The site on this gammaproteobacterial response regulator posed an awkward chemical problem: it was an exposed C-terminal helix, with a few hydrophobic side chains set among charged and polar ones and an acidic tail at its end. A 63-residue helical minibinder had to accommodate all of these along one narrow surface. Every structure and binding effect described here was computed, and none was measured.

Target sequence: MKSKPVVLIYDINNKLVDDVAHELGSSGLLTTINTYNEGNAVEALQQYDRGFGLLTNKLSCVITGWNNHKKPRDQLLYRIRDMESKSPLRQATPVILITEDHRPDLKQRALDAGVIAYLHPDTFKQSLLSLMVELIEKDNATELNQRARLQFARDQYANESEDD

Starting binder: MSALEEEFVYSLLAIFRKNPRMTDEKFERYYEKIRRSIGSGAYRRYFGSDAFYRRARELVRSA

Co-folded model of the target and the binder:
Amino acid sequence: MKSKPVVLIYDINNKLVDDVAHELGSSGLLTTINTYNEGNAVEALQQYDRGFGLLTNKLSCVITGWNNHKKPRDQLLYRIRDMESKSPLRQATPVILITEDHRPDLKQRALDAGVIAYLHPDTFKQSLLSLMVELIEKDNATELNQRARLQFARDQYANESEDD
Amino acid sequence: MSALEEEFVYSLLAIFRKNPRMTDEKFERYYEKIRRSIGSGAYRRYFGSDAFYRRARELVRSA
Repeated sequence: MKSKPVVLIYDINNKLVDDVAHELGSSGLLTTINTYNEGNAVEALQQYDRGFGLLTNKLSCVITGWNNHKKPRDQLLYRIRDMESKSPLRQATPVILITEDHRPDLKQRALDAGVIAYLHPDTFKQSLLSLMVELIEKDNATELNQRARLQFARDQYANESEDD
Repeated sequence: MSALEEEFVYSLLAIFRKNPRMTDEKFERYYEKIRRSIGSGAYRRYFGSDAFYRRARELVRSA
């Protein structure tokens, strides 16, 4: 028996969570867990960590953004990586960021933490579903991170090279 | 060509198209900048090979 992949969605902006859930749910290919505060998001993460993943399906992806009222180290992304560093048997959870804040230093830090995409609330529908389908079919989070890094580098260096 | 290799070449193409008179030295410099953006050591070493460099250069110049 095959269960649908599960994706955790967290943001304090309720509309963004609902829009992401709607976009993904329209496919019928996956189940979303929609969370609107950090406590519920962490509780869901802990539920999917029970029994070292043997008792439940692992999360296929976490979709979250920046909480502009918190320090970088307190963002959900970095909390997830911290939890994973404490368990040598866990694979890194694929994480997608959707945020209005596209400052290059934040994007670079997120990419260094292994995010597979860094999207904008205004445009995520252009790529999110196809990205999720690829992730589910190929289980290729590491490659997706490398492609995202190359895309970011492309944008930076194409502009830099004009001035050089 | 793999999806990652294609993405690498696309990054070089974006740079080359904005710099149609790019010198060989500038091409090599930006090739290295793109390669260093890769986080995985295995992929970074793969893209550091002469074989891929020559292939990528040929593809970019023929576009």

Residues numbered above 100 belong to the target, and the rest to the binder. Each candidate was made from, and compared with, the baseline, meaning the best design up to that point.

## Candidate 1: A14F/Y30D

In the binder's first helix, A14 rested against target R154. In its second, Y30 lay against Y157, S161 and D164 and hydrogen-bonded to D164. The predicted outcome of A14F/Y30D was a large loss of binding, with no reliable placement of the binder. Aspartate may have been repelled by the acidic tail, or phenylalanine may have crowded R154, but the two effects could not be separated.

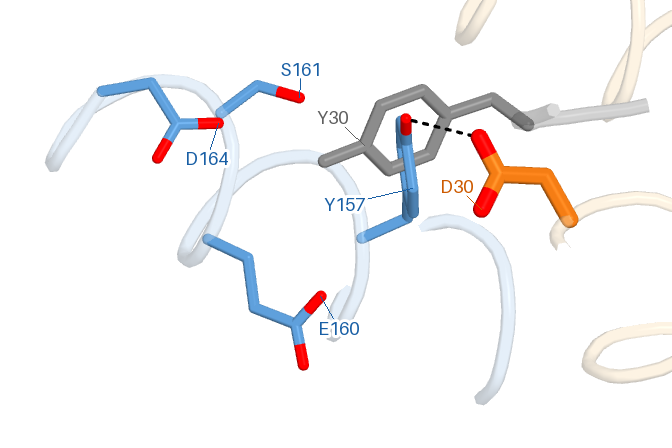
Y30D beside target Y157, E160, S161 and D164, with the old side chain gray, the new one orange and target residues blue. Each close-up shows one of several predicted models, with close polar atoms joined by dashes; the description keeps to bonds found in a majority of the models.

## Candidate 2: I38L

I38, in the loop after helix 2, touched target L150. The I38L swap boosted predicted affinity and became the baseline. Leucine kept L150 and also reached Q146, although a few contacts elsewhere lapsed, including S40's backbone hydrogen bond to Q146. Branching farther from the backbone probably let the side chain fit this patch better.

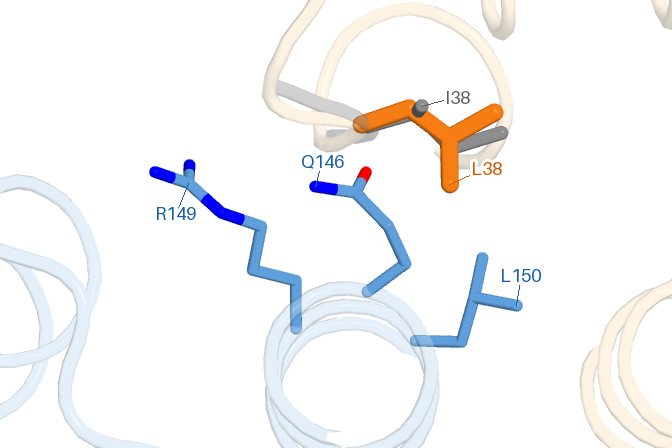
I38L with target Q146, R149 and L150.

## Candidate 3: Y10Q/S37F

Y10 in helix 1 leaned on target R154, while S37 in helix 2 only grazed R149, L150 and A153. The predicted call on Y10Q/S37F was sharply reduced binding. No dependable complex emerged. Removing the ring beside R154 or forcing one into serine's small space could each have been responsible.

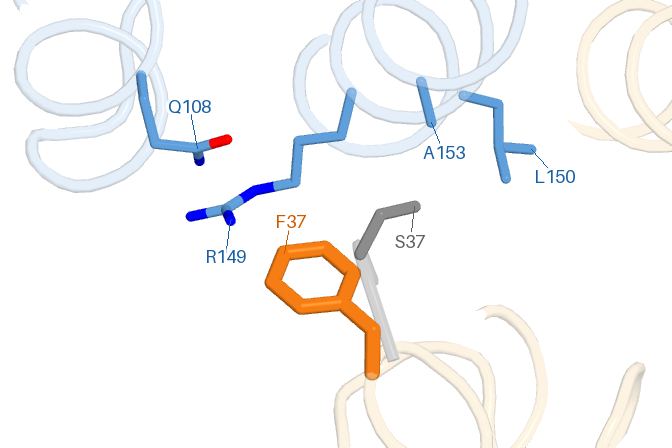
S37F laid onto the baseline pose, with target Q108, R149, L150 and A153.

## Candidate 4: Y10D

This swap changed Y10, the ring beside target R154, on its own. The Y10D variant's modelled affinity was far lower than the baseline's. Aspartate hardly reached R154, E7 lost its hold on Q151, and K18 left A158. An opposite charge was apparently no substitute for a broad ring against the arginine, and aspartate's poor helix propensity may have added to the cost.

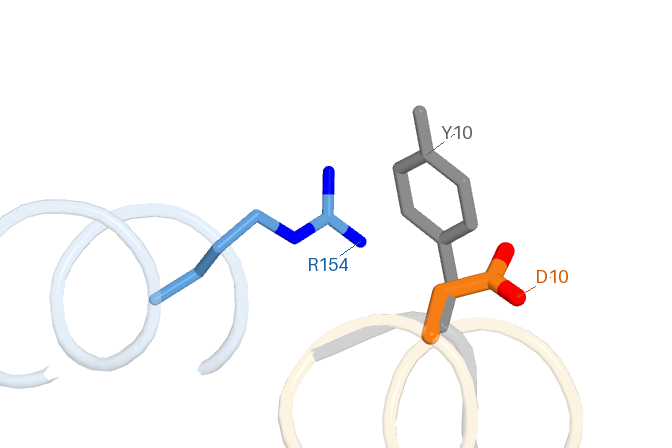
Y10D with target R154.

## Candidate 5: A14P

A14 presented its methyl group to target R154 from within helix 1. As a result of A14P, predicted affinity fell steeply. Proline still touched R154 and K18 gained a hydrogen bond to the backbone of A158, but I15 lost A158 and K26 lost D164. Lacking an amide hydrogen, proline probably distorted the helix.

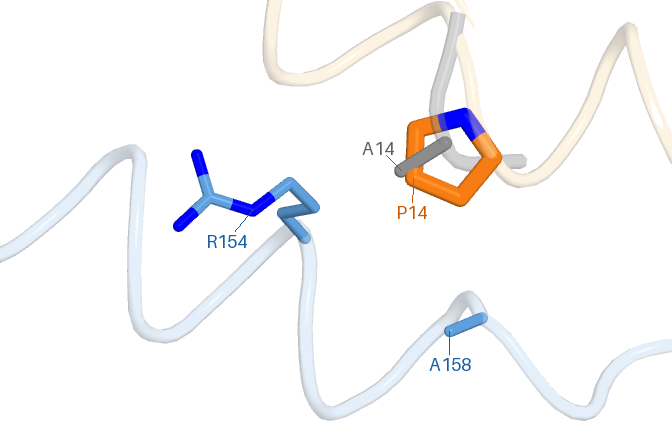
A14P with target R154 and A158.

## Candidate 6: Y30K/K33L

In helix 2, Y30 contacted target Y157 and S161 and hydrogen-bonded to D164, while K33 lay along Y157 and formed a salt bridge with E160. The computed outcome of Y30K/K33L was a loss of binding. K30 took over the bridge to E160 and L33 stayed against Y157, but K26 shifted from D164 to E162, and R29 lost its bridge to D164. Relocating the charge seemingly did not make up for the missing ring, though both swaps may have contributed.

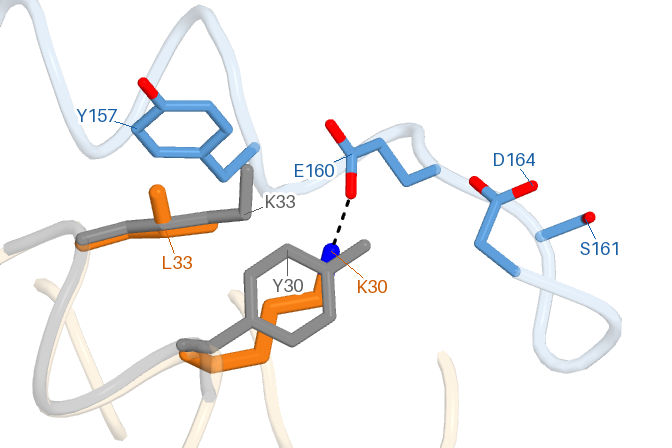
Y30K/K33L with target Y157, E160, S161 and D164.

## Candidate 7: L4V/G39S

L4, early in helix 1, touched target Q146, R147 and L150, and loop residue G39 hydrogen-bonded to Q146 through its backbone. The L4V/G39S pair boosted predicted affinity and was carried forward, with I38L, as the baseline.

V4 sat against E143 and R147. S39 kept the backbone bond, added a side-chain hydrogen bond to Q146 and touched R149. Farther along, I15 and Y30 gained hydrogen bonds to S161, while I34 left A153. The new hydroxyl may have anchored the loop, or the smaller valine may have let the binder settle differently; neither swap was tested alone.

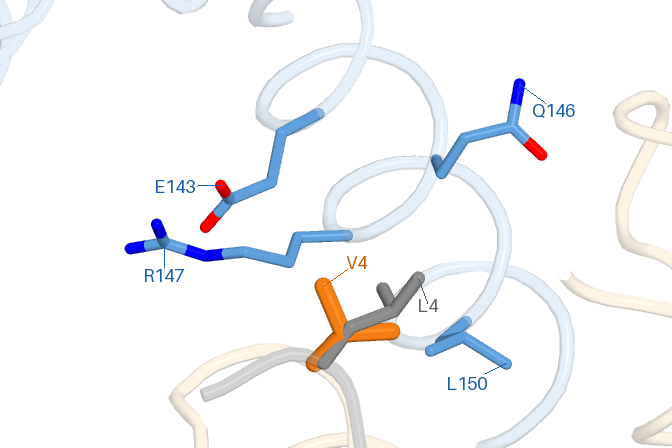
L4V with target E143, Q146, R147 and L150.

## Candidate 8: S37N/Y43H

S37 lay just within reach of target R149, L150 and A153, and Y43 in helix 3 rested on Q146. The predicted call on S37N/Y43H was greatly reduced binding. The model found no convincing arrangement of the chains. Asparagine might have been too bulky, or histidine might have covered Q146 less well.

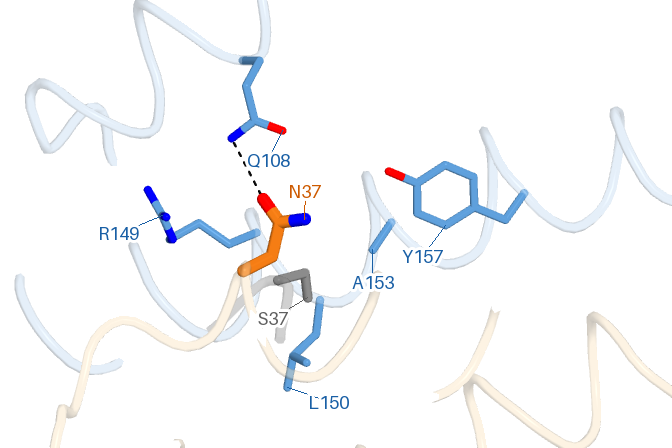
S37N with target Q108, R149, L150, A153 and Y157.

## Candidate 9: Y30K

Y30 now lay against target Y157, E160 and S161 and hydrogen-bonded to the backbone of S161. The Y30K variant's predicted affinity was much lower than the baseline's. Lysine only brushed Y157 and E160, the hydrogen bonds from I15 and N19 to S161 disappeared, and K18 left E162. The tyrosine probably steadied this whole end of the interface in a way that a flexible chain could not, even one with a complementary charge.

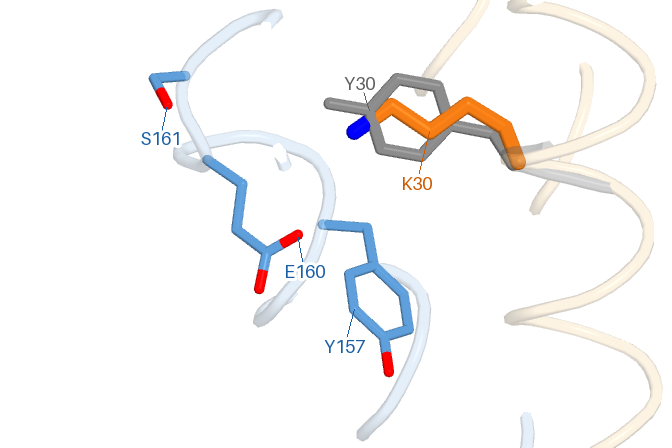
Y30K with target Y157, E160 and S161.

## Candidate 10: K33L

K33 ran alongside target Y157 but no longer bridged to E160. As a result of K33L, computed affinity dropped sharply, and the binder's position became uncertain. Lysine's long chain and charged tip may have suited a ring bordered by acidic residues better than leucine did. The contacts did not explain why this swap and Y30K each cost more here than they had together on the earlier baseline.

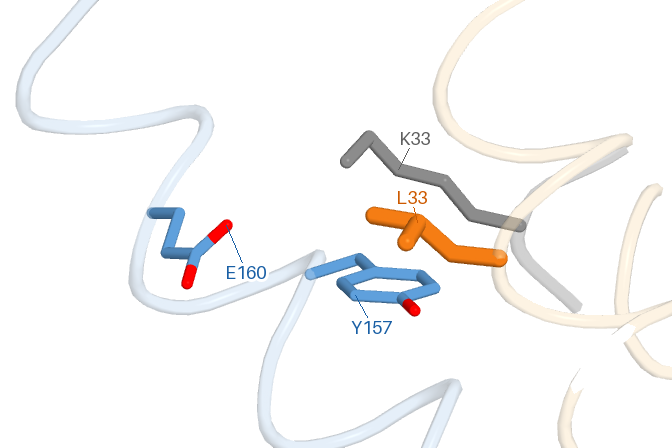
K33L with target Y157 and E160.

## Candidate 11: Y30T/L38F

Y30 covered target Y157, E160 and S161, while L38 in the loop fitted against Q146 and L150. The expected outcome of Y30T/L38F was a large loss of binding, with no trustworthy pose. Threonine was probably too short to replace the ring, and phenylalanine may have overfilled leucine's place, but their shares were unknown.

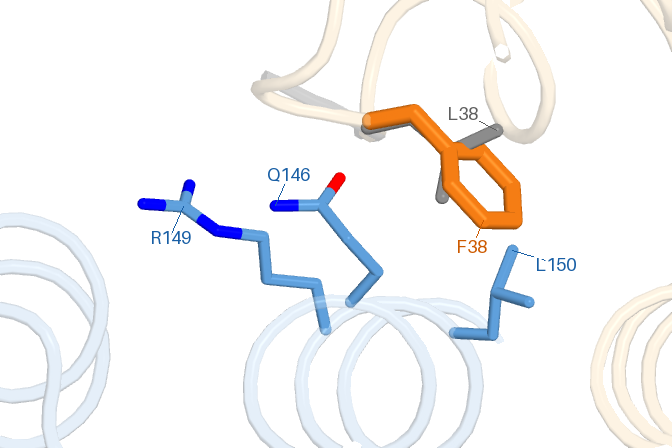
L38F laid onto the baseline pose, with target Q146, R149 and L150.

## Candidate 12: S11A/Y30K

S11 in helix 1 hydrogen-bonded to the backbone of target L150 and touched R154, while Y30 hydrogen-bonded to the backbone of S161. The S11A/Y30K pair severely compromised predicted affinity. No well-defined complex remained. Alanine could not supply serine's hydrogen bond, but Y30K was already very costly alone, so this said little about position 11.

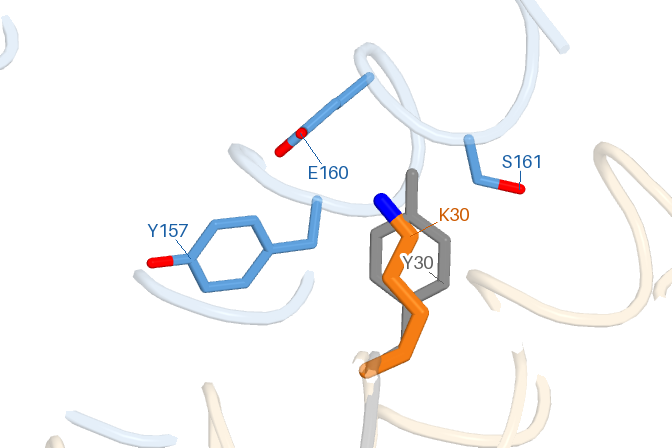
Y30K laid onto the baseline pose, with target Y157, E160 and S161.

## Candidate 13: S39Y

Loop residue S39 held target Q146 through both backbone and side chain, and touched R149. The predicted call on S39Y was much weaker binding. Tyrosine made no lasting contact with the target. A3 lost R147 and V4 lost both E143 and R147, while I34 and S37 picked up Y157 and L38 hydrogen-bonded to Q146. The ring probably did not fit where glycine and serine had, and so shifted the binder.

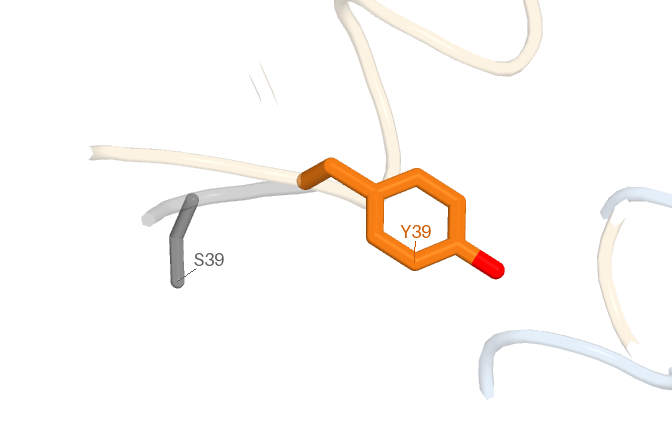
S39Y with the old binder laid onto the new pose, where no target residue was close enough to draw.

## Candidate 14: F8W/Y10A

In helix 1, F8 pressed against target L150, while Y10 by now only skimmed R154. The F8W/Y10A variant's modelled affinity was far below the baseline's. The model could not place the binder with confidence. Tryptophan may have crowded L150, or Y10 may have mattered more than its light contact suggested, as Y10D had implied.

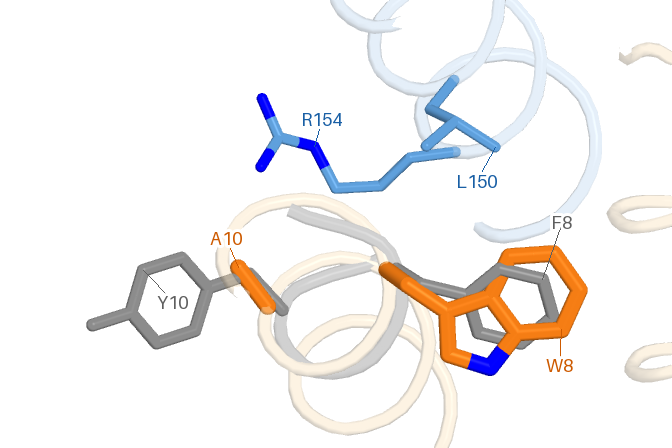
F8W/Y10A with target L150 and R154.

## Candidate 15: S37E

S37, late in helix 2, made only glancing contact with target R149, L150 and A153. As a result of S37E, predicted affinity decreased greatly. No credible pose was found, despite the positive charge of nearby R149. Phenylalanine and asparagine here had also accompanied large losses, which suggested room for only a small side chain, though glutamate alone was tested in isolation.

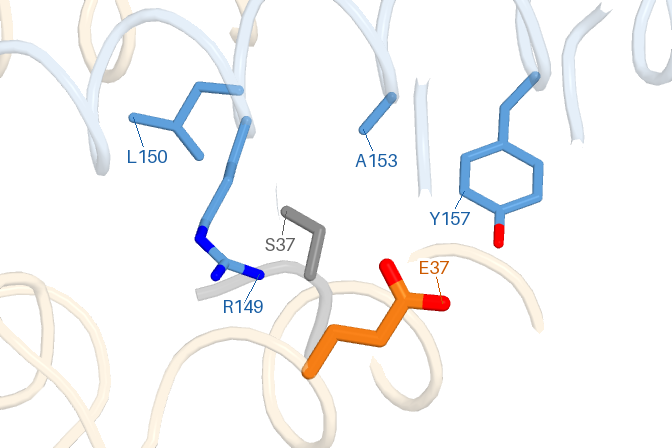
S37E laid onto the baseline pose, with target R149, L150, A153 and Y157.

## Candidate 16: E7Y/F8V

E7 in helix 1 touched target R147, L150 and Q151, hydrogen-bonded to Q151 and formed a salt bridge with R154. Its neighbour F8 contacted L150. The computed outcome of E7Y/F8V was a large loss of binding, and the complex could not be modelled reliably. Tyrosine gave up the charge pairing and valine offered L150 less surface, so either could have been the cause.

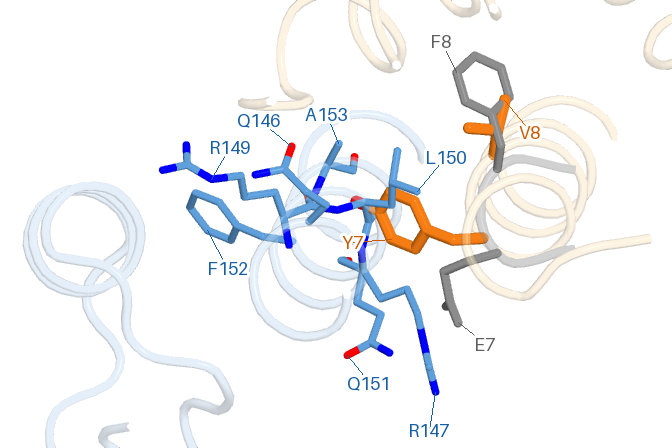
E7Y/F8V laid onto the baseline pose, with target residues including R147, L150 and Q151.

## What the predictions favored

The best design was candidate 7, carrying L4V/I38L/G39S. It was predicted to bind far better than the starting binder, with a confidently modelled interface.

Final binder: MSAVEEEFVYSLLAIFRKNPRMTDEKFERYYEKIRRSLSSGAYRRYFGSDAFYRRARELVRSA

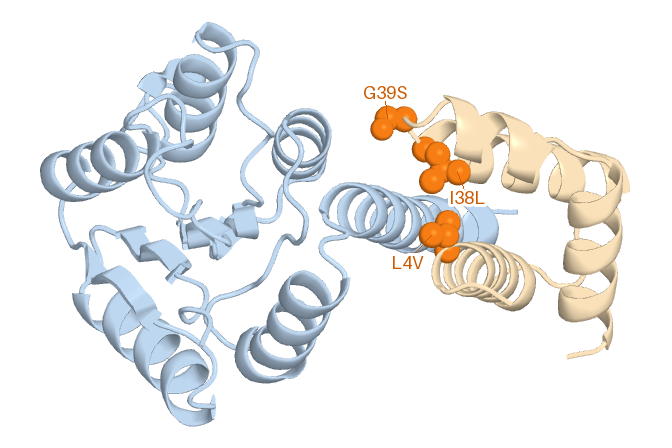
The final complex, with the target pale blue, the binder pale orange and the side chains changed from the start as orange spheres.

Around target Q146 and L150, the predictions favored a compact loop, with leucine at binder position 38 and a small hydrogen-bonding serine at 39, the latter together with valine at 4. F8 supplied further hydrophobic contact with L150, while E7 and S11 provided polar anchors to Q151, R154 and the L150 backbone, although none of these three was changed alone. Beside R154, tyrosine at 10 and a helix-friendly alanine at 14 were preferred. Toward Y157 and the acidic tail, the models favored an aromatic ring with a hydroxyl at 30 and a long, positively charged side chain at 33.

The predictions argued against larger side chains at 37, a bulky ring at 39 and proline within helix 1. They also disfavored trading a contacting tyrosine for a charge merely because an opposite charge lay nearby on the target.